The target, a guanylate cyclase domain-containing protein from Abyssibacter: MEICEGTVFFVDMRNFTLLCSRMAGNSDEDRVGPSGQTQYEERLSFLVSEMTELYATWRTIIRVHVDAGHIDRYLFQVLGDGVMIAVDGPRHAQVAFSAAQDMAAKVHQRLREFSNPRIESLGIRRRADWLDFGIGICSGQFAYVKVPDGGQEDGDRYTILGTAANYASRVEEANKDHFDTRITIAQPTVDLLCADVGLDPTAYRAIEDHFGLRYLWKHRMQGVKAIGLYIYPVTTA

The starting design, a helical minibinder of 82 residues: MSFKELVKALNFVLSLSNDDIDDDDIIDAIQSLSKKIFKRLKYTKKKDKKLYKKLLDIIKKYGGGNPVFDSIVGIFEASDSN

Here is the predicted structure of the unmutated complex.
């Protein structure tokens, strides 16, 4: 077990339960089409393909940013409808924030190709309802924990435990349930961003001018102490 | 509670907050009031664009220069631009 100072963020899909319920389909989905699959099987295969591509895109983005930041170790862990990412090393808060901004920007690129009858057949008419996501970020202590293989894949697996992961999870929940913005960041991460560039972390206007981060207030989250939250507004155009 | 009353209540509760002291009741009030304001803005933006703009004007008028209200207005105006 190795205890680190780093930054953790969660990328969580919006409307995933809605998408899964629409895979249940209607009476027509038992019919086998020209592909040899039912409509349900075609819908599920399409959703899996799209999610796989999205996860691969996010994995590439974090790899580019950690490489540029000269970070030797990071975690990318798929959690079904989302991803947990942890980085430790030089300027880990800036690396994580930059990666999150890039992930948010790349949603627009994917959505430019949104004009697909298969998505419309799911009753999904708005781009915001198709594989949209939010991001919660917090910095602090965590430990890399080696998890026994469980017989599914070769080699050791790692996860993280610690306050940074717990807070980051709650920040993402607050984003989803209260603000519904693309990126929400906790005070400990903003403090590190400020320290990296010599900014006073109480100078909210300077923080907005430099990072594009808007302070909200201290926010109470379940199971954790109330902490300050900031948002990074991302336009969808 | 009217939208104007929500904005005034949030402004008042924000004036009670102290950076050195975490008062649980004040934090809970801020969260409750801000959540109602966000919900009203999201709903009205979808249903009645004219009224939505009036609600933003109410925040600008009665928010009293508090940076929290600038952040709320900025979130919603940024989403309007594209």
């Amino acid at each position: 077990m190795e205890i680190c100072e780093g930054t953790v963020f969660f990328v969580d899909m919006r409307n995933f339960t809605l998408l899964c319920s629409r895979m249940a389909g209607n009476s027509d989905e038992d019919r086998v089409g020209p592909s040899g699959q039912t409509q349900y099987e075609e819908r599920l295969s399409f959703l899996v393909s799209e999610m796989t591509e999205l996860y691969a895109t996010w994995r590439t983005i974090i790899r580019v940013h950690v490489d540029a930041g000269h970070i030797d170790r990071y975690l990318f862990q798929v959690l079904g409808d989302g991803v947990m990412i942890a980085v430790d090393g030089p300027r880990h808060a800036q690396v994580a924030f930059s990666a999150a901004q890039d992930m948010a920007a790349k949603v627009h690129q994917r959505l430019r190709e949104f004009s697909n009858p298969r998505i419309e057949s799911l009753g999904i008419r708005r781009r915001a309802d198709w594989l949209d996501f939010g991001i919660g970020i917090c910095s602090g202590q965590f430990a890399y924990v080696k998890v026994p293989d469980g017989g599914q894949e070769d080699g050791d697996r790692y996860t993280i435990l610690g306050t940074a992961a717990n807070y980051a999870s709650r920040v993402e929940e607050a984003n989803k349930d209260h603000f519904d913005t693309r990126i929400t960041i906790a005070q400990p991460t903003v403090d590190l961003l400020c320290a990296d560039v010599g900014l006073d972390p109480t100078a909210y206007r300077a923080i907005e001018d430099h990072f594009g981060l808007r302070y909200l207030w201290k926010h109470r989250m379940q199971g954790v102490k109330a902490i300050g939250l900031y948002i990074y507004p991302v336009t969808t155009a | 509670m009217s939208f104007k009353e929500l904005v005034k209540a949030l402004n008042f509760v924000l004036s009670l907050s102290n950076d050195d002291i975490d008062d649980d009741d004040i934090i809970d009030a801020i969260q409750s009031l801000s959540k109602k304001i966000f919900k009203r803005l999201k709903y009205t933006k979808k249903k009645d664009k004219k009224l939505y703009k009036k609600l933003l004007d109410i925040i600008k008028k009665y928010g009293g220069g508090n940076p929290v209200f600038d952040s709320i207005v900025g979130i919603f105006e940024a989403s309007d631009s594209n």

The site spans a target strand from Arg214 to His219, the loop residue Arg220, nearby Ile231, and a helix ending at His178 and Phe179. The binder meets it mainly with helices 2 and 4. Every residue numbered above 82 below is the target's, and the rest are the binder's. All structures and effects described here are a model's predictions, plausible but untested by experiment. Each candidate is made from the template, the best design so far, and compared with it.

Q: Ser71 in helix 4 hydrogen-bonds to the backbone of target Tyr215, while Ser81 has no steady contact. Might Ser71Leu/Ser81Thr be expected to bind more poorly?

A: Yes, poorer binding is expected, and the model cannot place this candidate reliably. Leucine lacks serine's hydrogen-bonding hydroxyl, a possible cause, though the two mutations are not separated.

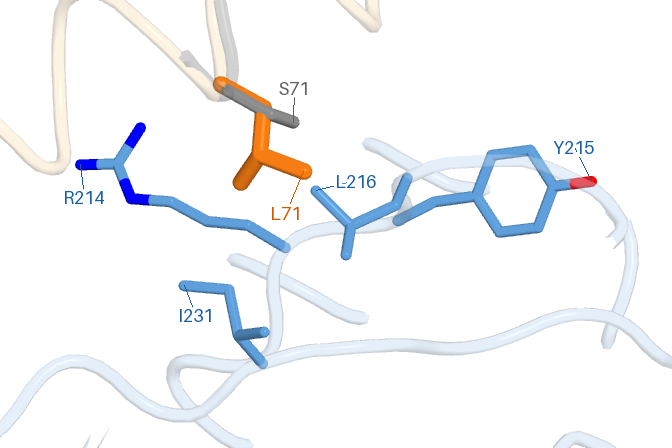
Ser71Leu laid onto the template's pose, with the old side chain gray, the new one orange, and target Arg214, Tyr215, Leu216 and Ile231 blue. In every panel, a dashed line is a polar contact in that particular model; only those that persist from model to model count as bonds in the text.

Q: Asp24 in helix 2 forms a salt bridge with target Arg220, and the terminal Asn82 rests against Thr235. What is the verdict on Asp24Ser/Asn82Gln?

A: Detrimental, by prediction. No dependable pose emerges. Removing a negative charge beside Arg220 may be the cost, but the longer amide at position 82 could share the blame.

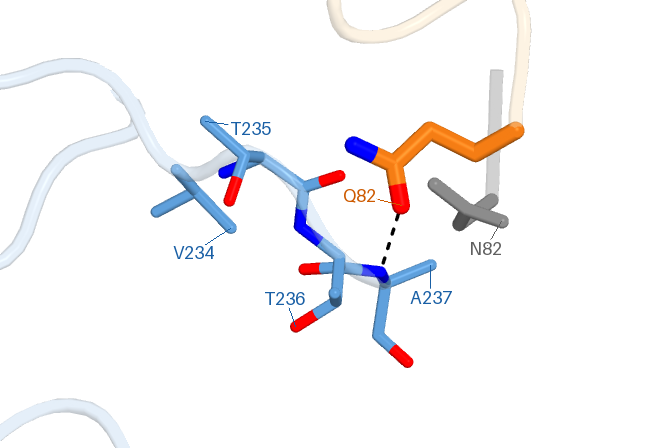
Asn82Gln with target Val234, Thr235, Thr236 and Ala237.

Q: In helix 2, Gln31 touches target His219 and Arg220, bonding to the latter's backbone, while Lys35 lies against His178 and bonds to it through its own backbone. Is predicted binding preserved, improved or reduced following Gln31Ser/Lys35His?

A: Preserved, and the template stays. Ser31 only grazes Trp217, while His35 packs and hydrogen-bonds with His178. New helix 4 contacts with Tyr204, Arg214 and Trp217 may offset the loss of glutamine's reach.

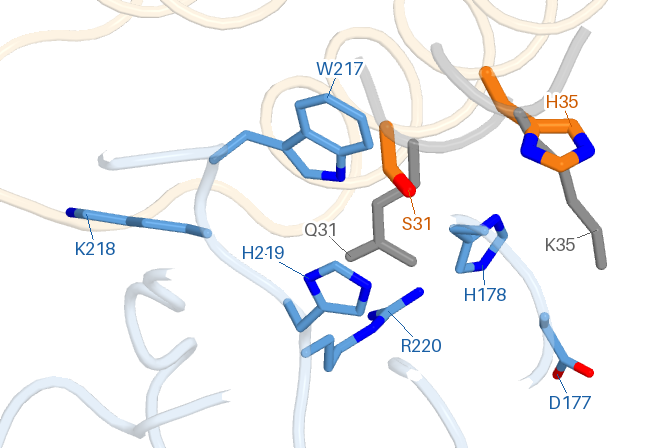
Gln31Ser/Lys35His with target His178, Trp217, His219 and Arg220.

Q: Asp19 in helix 1 just brushes target Lys218, as Lys42 in helix 2 does Asp180. Is Asp19Glu/Lys42His predicted to bind worse?

A: No, about equally, although its placement is uncertain. Such marginal contacts may leave little to lose. Neither mutation is kept.

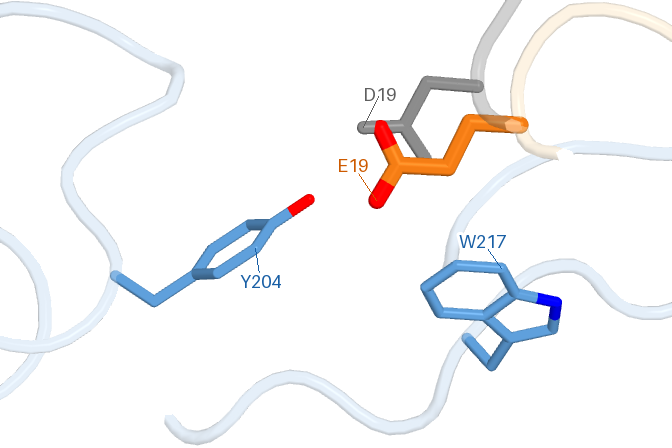
Asp19Glu with target Tyr204 and Trp217.

Q: Lys54 in helix 3 has no lasting contact with the target. Is Lys54Glu harmful or helpful to the modelled complex?

A: Neither; it is roughly neutral and is not adopted. Glu54 also finds no partner, though Ile72 now touches Trp217. The charge reversal probably lies too far from the site to matter.

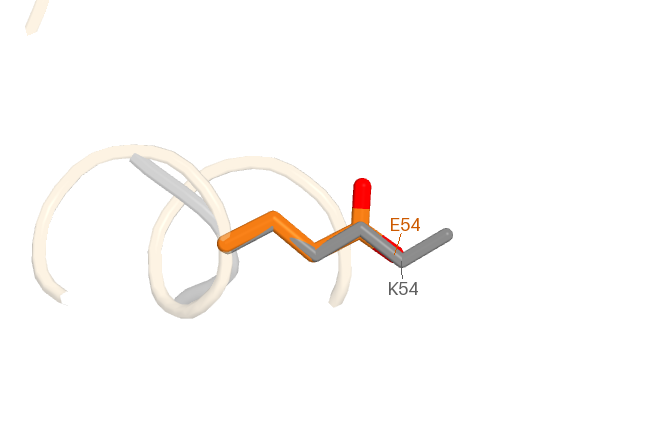
Lys54Glu, with no target residue close enough to draw.

Q: Ser34 in helix 2 hydrogen-bonds to target His178 and touches Trp217. Does predicted binding survive Ser34Gln intact?

A: Yes, and it improves greatly, so this candidate becomes the template. Gln34 hydrogen-bonds to His219 and the backbone of Leu216. In helix 1, Leu14 and Ser17 now settle against Trp217, with Ser17 also hydrogen-bonding to it. The longer side chain appears to carry its amide, both a donor and an acceptor, to the target strand, perhaps seating the binder better around the tryptophan.

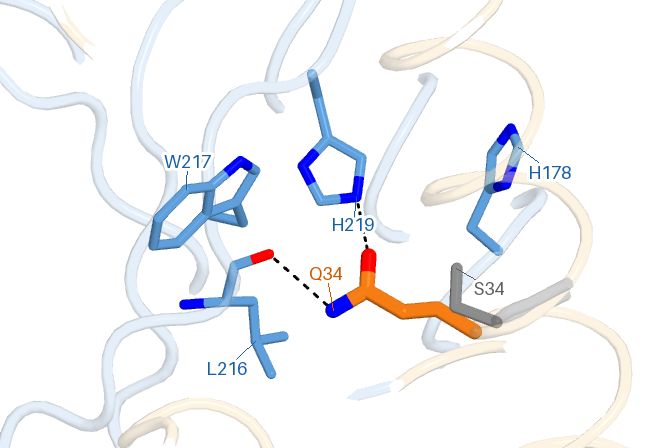
Ser34Gln with target His178, Leu216, Trp217 and His219.

Q: Tyr52 in helix 3 makes no consistent target contact. Might Tyr52Leu be expected to bind more poorly?

A: Yes, far poorer binding is expected, with no trustworthy pose. Interface contacts do not explain this. The tyrosine may support the binder's own fold in a way the smaller leucine cannot.

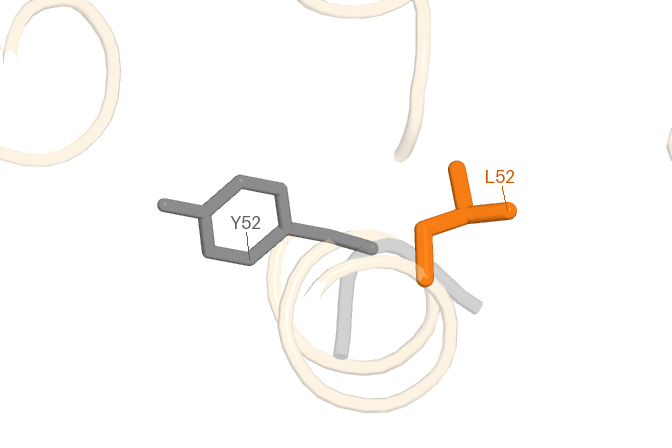
Tyr52Leu, with no target residue within drawing range.

Q: Neither Val13 in helix 1 nor Lys45 in helix 2 steadily touches the target. What is the verdict on Val13Tyr/Lys45Met?

A: Beneficial in the model, and both mutations join the template. Neither new residue engages the target, while Gln34 loses its bond to His219 and Lys42 its salt bridge with Asp180. The contacts therefore leave the gain unexplained. An effect on the binder's own helices is possible, but cannot be assigned to either mutation.

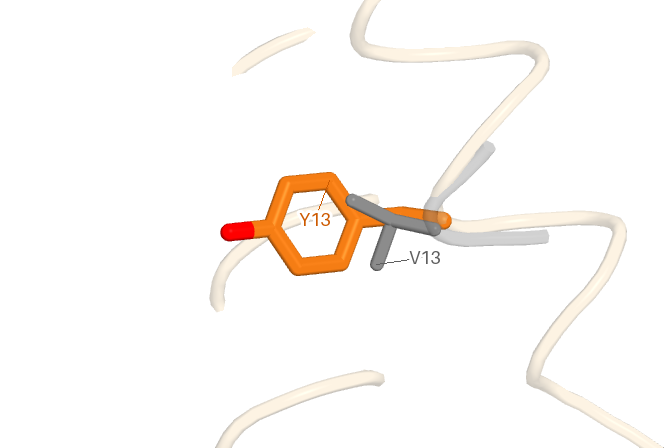
Val13Tyr, with no target residue near enough to show.

Q: Ser71 now lies against target Arg214 as well as bonding to the Tyr215 backbone. Is predicted binding preserved, improved or reduced following Ser71Glu?

A: Sharply reduced, and the model settles on no clear arrangement. A nearby arginine does not guarantee a useful salt bridge. Together with the earlier leucine candidate, this suggests that a small hydrogen-bonding side chain fits against the strand better than a longer one, charged or not.

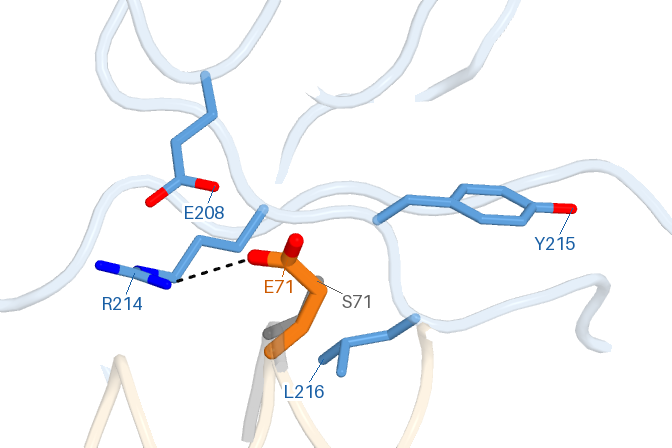
Ser71Glu with target Glu208, Arg214, Tyr215 and Leu216.

Q: In helix 1, Leu14 rests on target Trp217 and the backbone of Asp19 hydrogen-bonds to Lys218. Is Leu14Trp/Asp19Ser expected to bind worse?

A: Yes, worse. Trp14 still meets Trp217, but Ser19 lets go of the target. Ser17 loses its hydrogen bond, and packing on Arg220 and Leu216 thins. Salt bridges gained from Lys42 to Asp180 and Asp70 to Arg205 apparently fail to compensate. Either the added bulk or the lost link to Lys218 could be responsible.

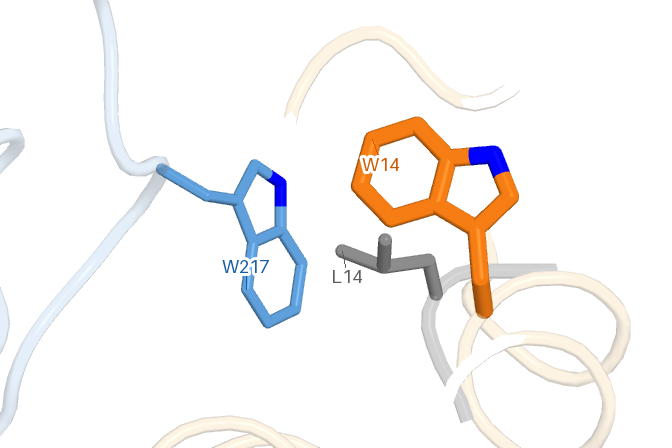
Leu14Trp with target Trp217.

Q: Phe76 in helix 4 has no regular partner on the target. Is Phe76Ala harmful or helpful to the predicted complex?

A: Neither; it is roughly neutral, and the template keeps Phe76. Ala76 touches Phe179, Lys35 trades packing on His178 for a salt bridge with Asp177, and Phe38 shifts from Ile231 to His178. Removing the ring seems to rearrange contacts without net benefit.

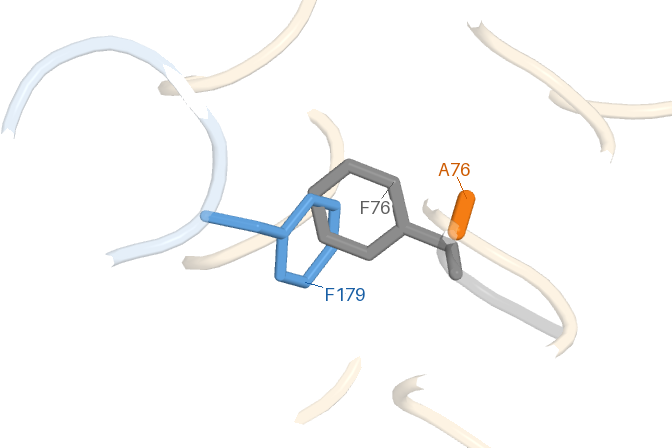
Phe76Ala with target Phe179.

Q: Ile27 in helix 2 sits against target His219. Does modelled binding survive Ile27Phe intact?

A: No, it weakens greatly. Phe27 lies against Lys218 and Ala226 instead. Gln34 regains its bond to His219, but Ser17 loses its bond to Trp217 and Val68 leaves Leu216. The rigid ring may shift the binder enough to disturb distant contacts.

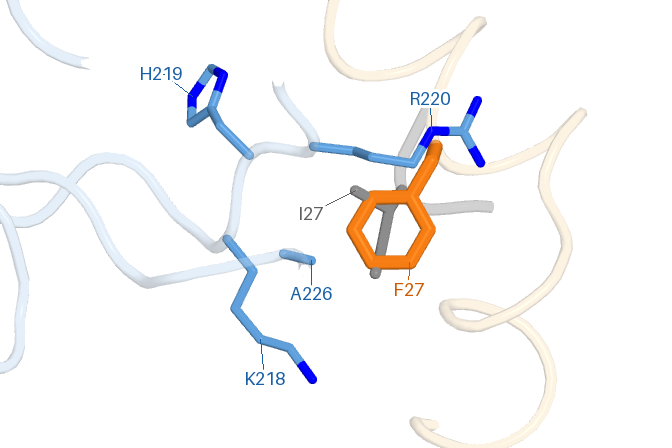
Ile27Phe with target Lys218, His219, Arg220 and Ala226.

Q: Lys42 touches target Asp180 and bonds to its backbone, while Ile75 in helix 4 nestles among Arg214, Leu216 and Ile231. Might Lys42Ser/Ile75Trp be expected to bind more poorly?

A: Yes, much poorer binding is expected, and the pose is unresolved. Serine may be too short to reach Asp180, and tryptophan too large for isoleucine's place. Their shares of the loss are unknown.

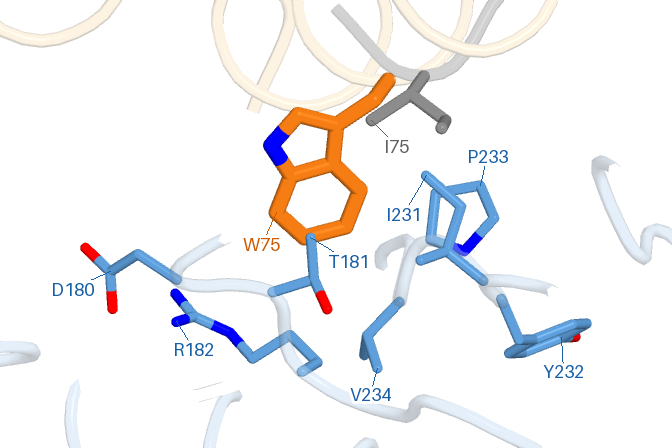
Ile75Trp with target Asp180, Thr181, Ile231 and Pro233.

Q: Ser17 both touches target Trp217 and hydrogen-bonds to it. What is the verdict on Ser17Tyr?

A: Detrimental, as computed. Tyr17 still touches Trp217 but hydrogen-bonds to Lys218 instead, and Ile27 moves from His219 to Trp217. Tyrosine holds its hydroxyl much farther from the backbone, so it probably cannot reproduce serine's close bond to the indole.

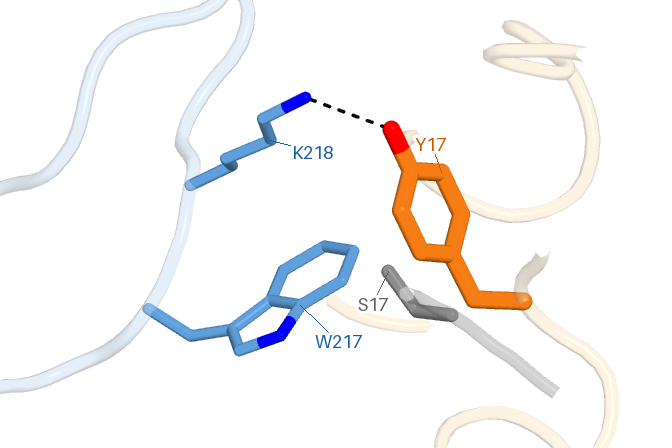
Ser17Tyr with target Trp217 and Lys218.

Q: Ile75 covers the target's nonpolar Leu216 and Ile231, beside the positive Arg214. Is predicted binding preserved, improved or reduced following Ile75Glu?

A: Greatly reduced. Glu75 keeps contact with Ile231 but turns to His178 and Phe179, hydrogen-bonding to the former and to the latter's backbone. Helix 2 contacts rearrange, and Ser17 loses its bond to Trp217. A carboxylate is costly to bury, and its new bonds probably cannot replace the hydrophobic fit.

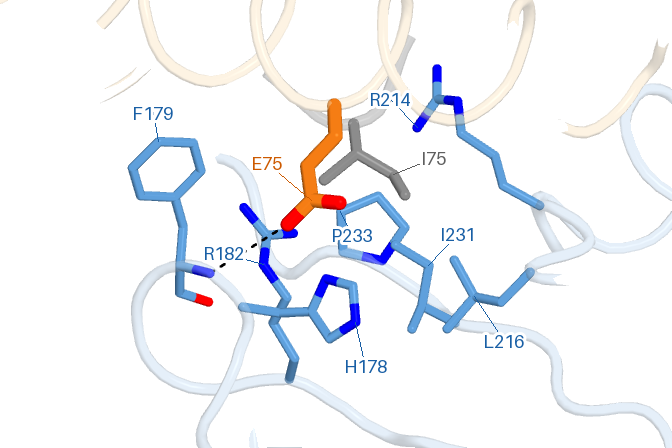
Ile75Glu with target His178, Phe179, Arg214, Leu216 and Ile231.

Q: Ile30 in helix 2 presses against target Trp217. Is Ile30Trp predicted to bind worse?

A: Yes, far worse. Trp30 keeps that contact and Ile21 joins it, but Leu14 and Ser17 both come away from Trp217. The large ring likely crowds helix 1 off the target's tryptophan.

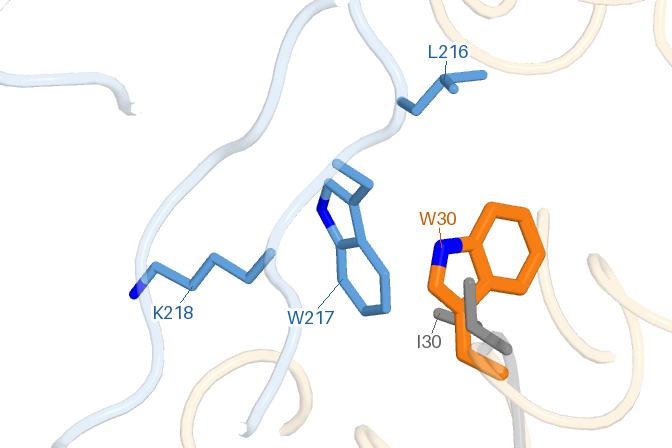
Ile30Trp with target Leu216, Trp217 and Lys218.

Q: Ser17 bonds to target Trp217, and Ile75 fits against Arg214, Leu216 and Ile231. Is Ser17Asn/Ile75Phe harmful or helpful to the modelled complex?

A: Very harmful. Asn17 touches Trp217 without a hydrogen bond, and Ile27 leaves His219. Phe75 keeps Ile231 but exchanges Arg214 and Leu216 for Thr181 and Pro233. Either mutation may contribute, and the result fits the idea that shape matters at both positions, beyond being polar or nonpolar.

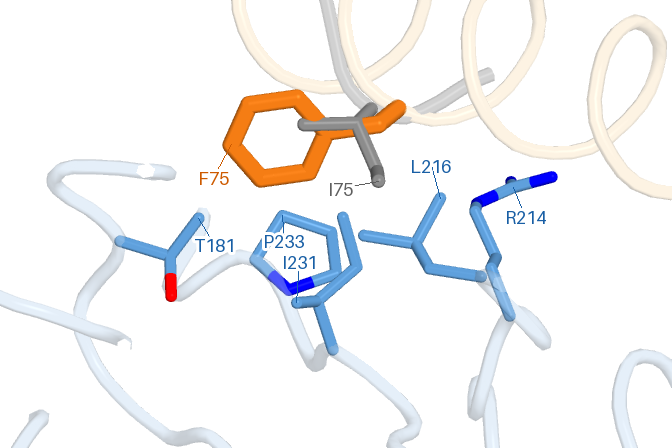
Ile75Phe with target Thr181, Arg214, Leu216, Ile231 and Pro233.

Q: Ile21, in the loop between helices 1 and 2, has no stable hold on the target. Does predicted binding survive Ile21Pro intact?

A: Yes, and it improves, so the mutation enters the template. The backbone of Pro21 hydrogen-bonds to Lys218. Proline restricts backbone rotation and may hold the loop with its carbonyl facing the lysine.

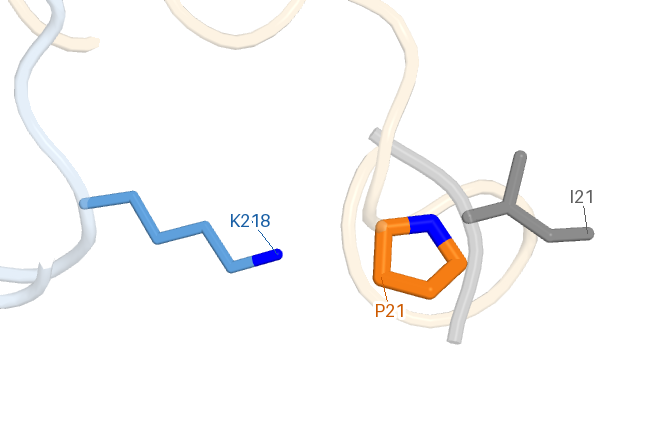
Ile21Pro with target Lys218.

The best design overall carries Val13Tyr/Ile21Pro/Ser34Gln/Lys45Met. Its interface is modelled with confidence, and it is predicted to bind far better than the starting design.

Its sequence: MSFKELVKALNFYLSLSNDDPDDDDIIDAIQSLQKKIFKRLKYTMKKDKKLYKKLLDIIKKYGGGNPVFDSIVGIFEASDSN

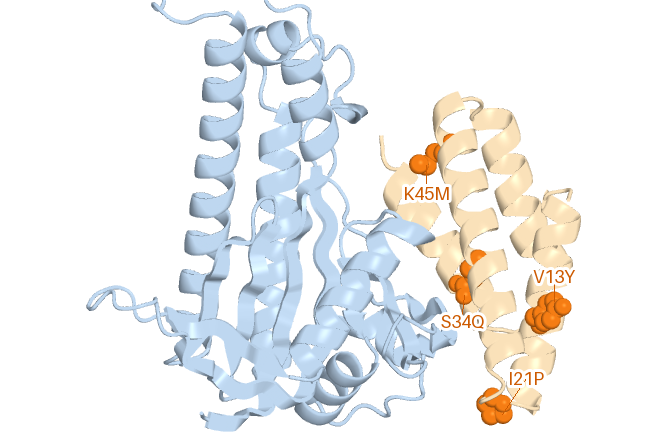
The whole final complex, with the target pale blue, the binder pale orange, and side chains that differ from the start as orange spheres.

The predictions favor a binder that follows the target strand with well-placed hydrogen bonds. Glutamine at position 34, reaching the Leu216 backbone, gives the clearest gain. Small serines suit position 71, by the Tyr215 backbone, and position 17, by Trp217, while proline suits the loop at 21, by Lys218. Medium-sized aliphatic side chains supply much of the packing: Leu14 and Ile30 around Trp217, Ile27 along Lys218 to Arg220, and Ile75 against Arg214, Leu216 and Ile231.

The final model also has Phe38 on Phe179, Leu216 and Ile231, and Gln31 and Lys42 bonded to the backbones of Arg220 and Asp180. Asp22 pairs with Lys218, and Asp24 and Asp28 with Arg220, although no candidate isolates any of these residues.

The predictions disfavor aromatic bulk at 17, 27 and 30, and probably at 14 and 75, as well as glutamate at 71 or 75. Extra contacts are a poor guide when existing ones, especially the Ser17 bond to Trp217, are lost in exchange. Positions away from the site count too: the model prefers keeping Tyr52 and carrying Tyr13 and Met45 as a pair.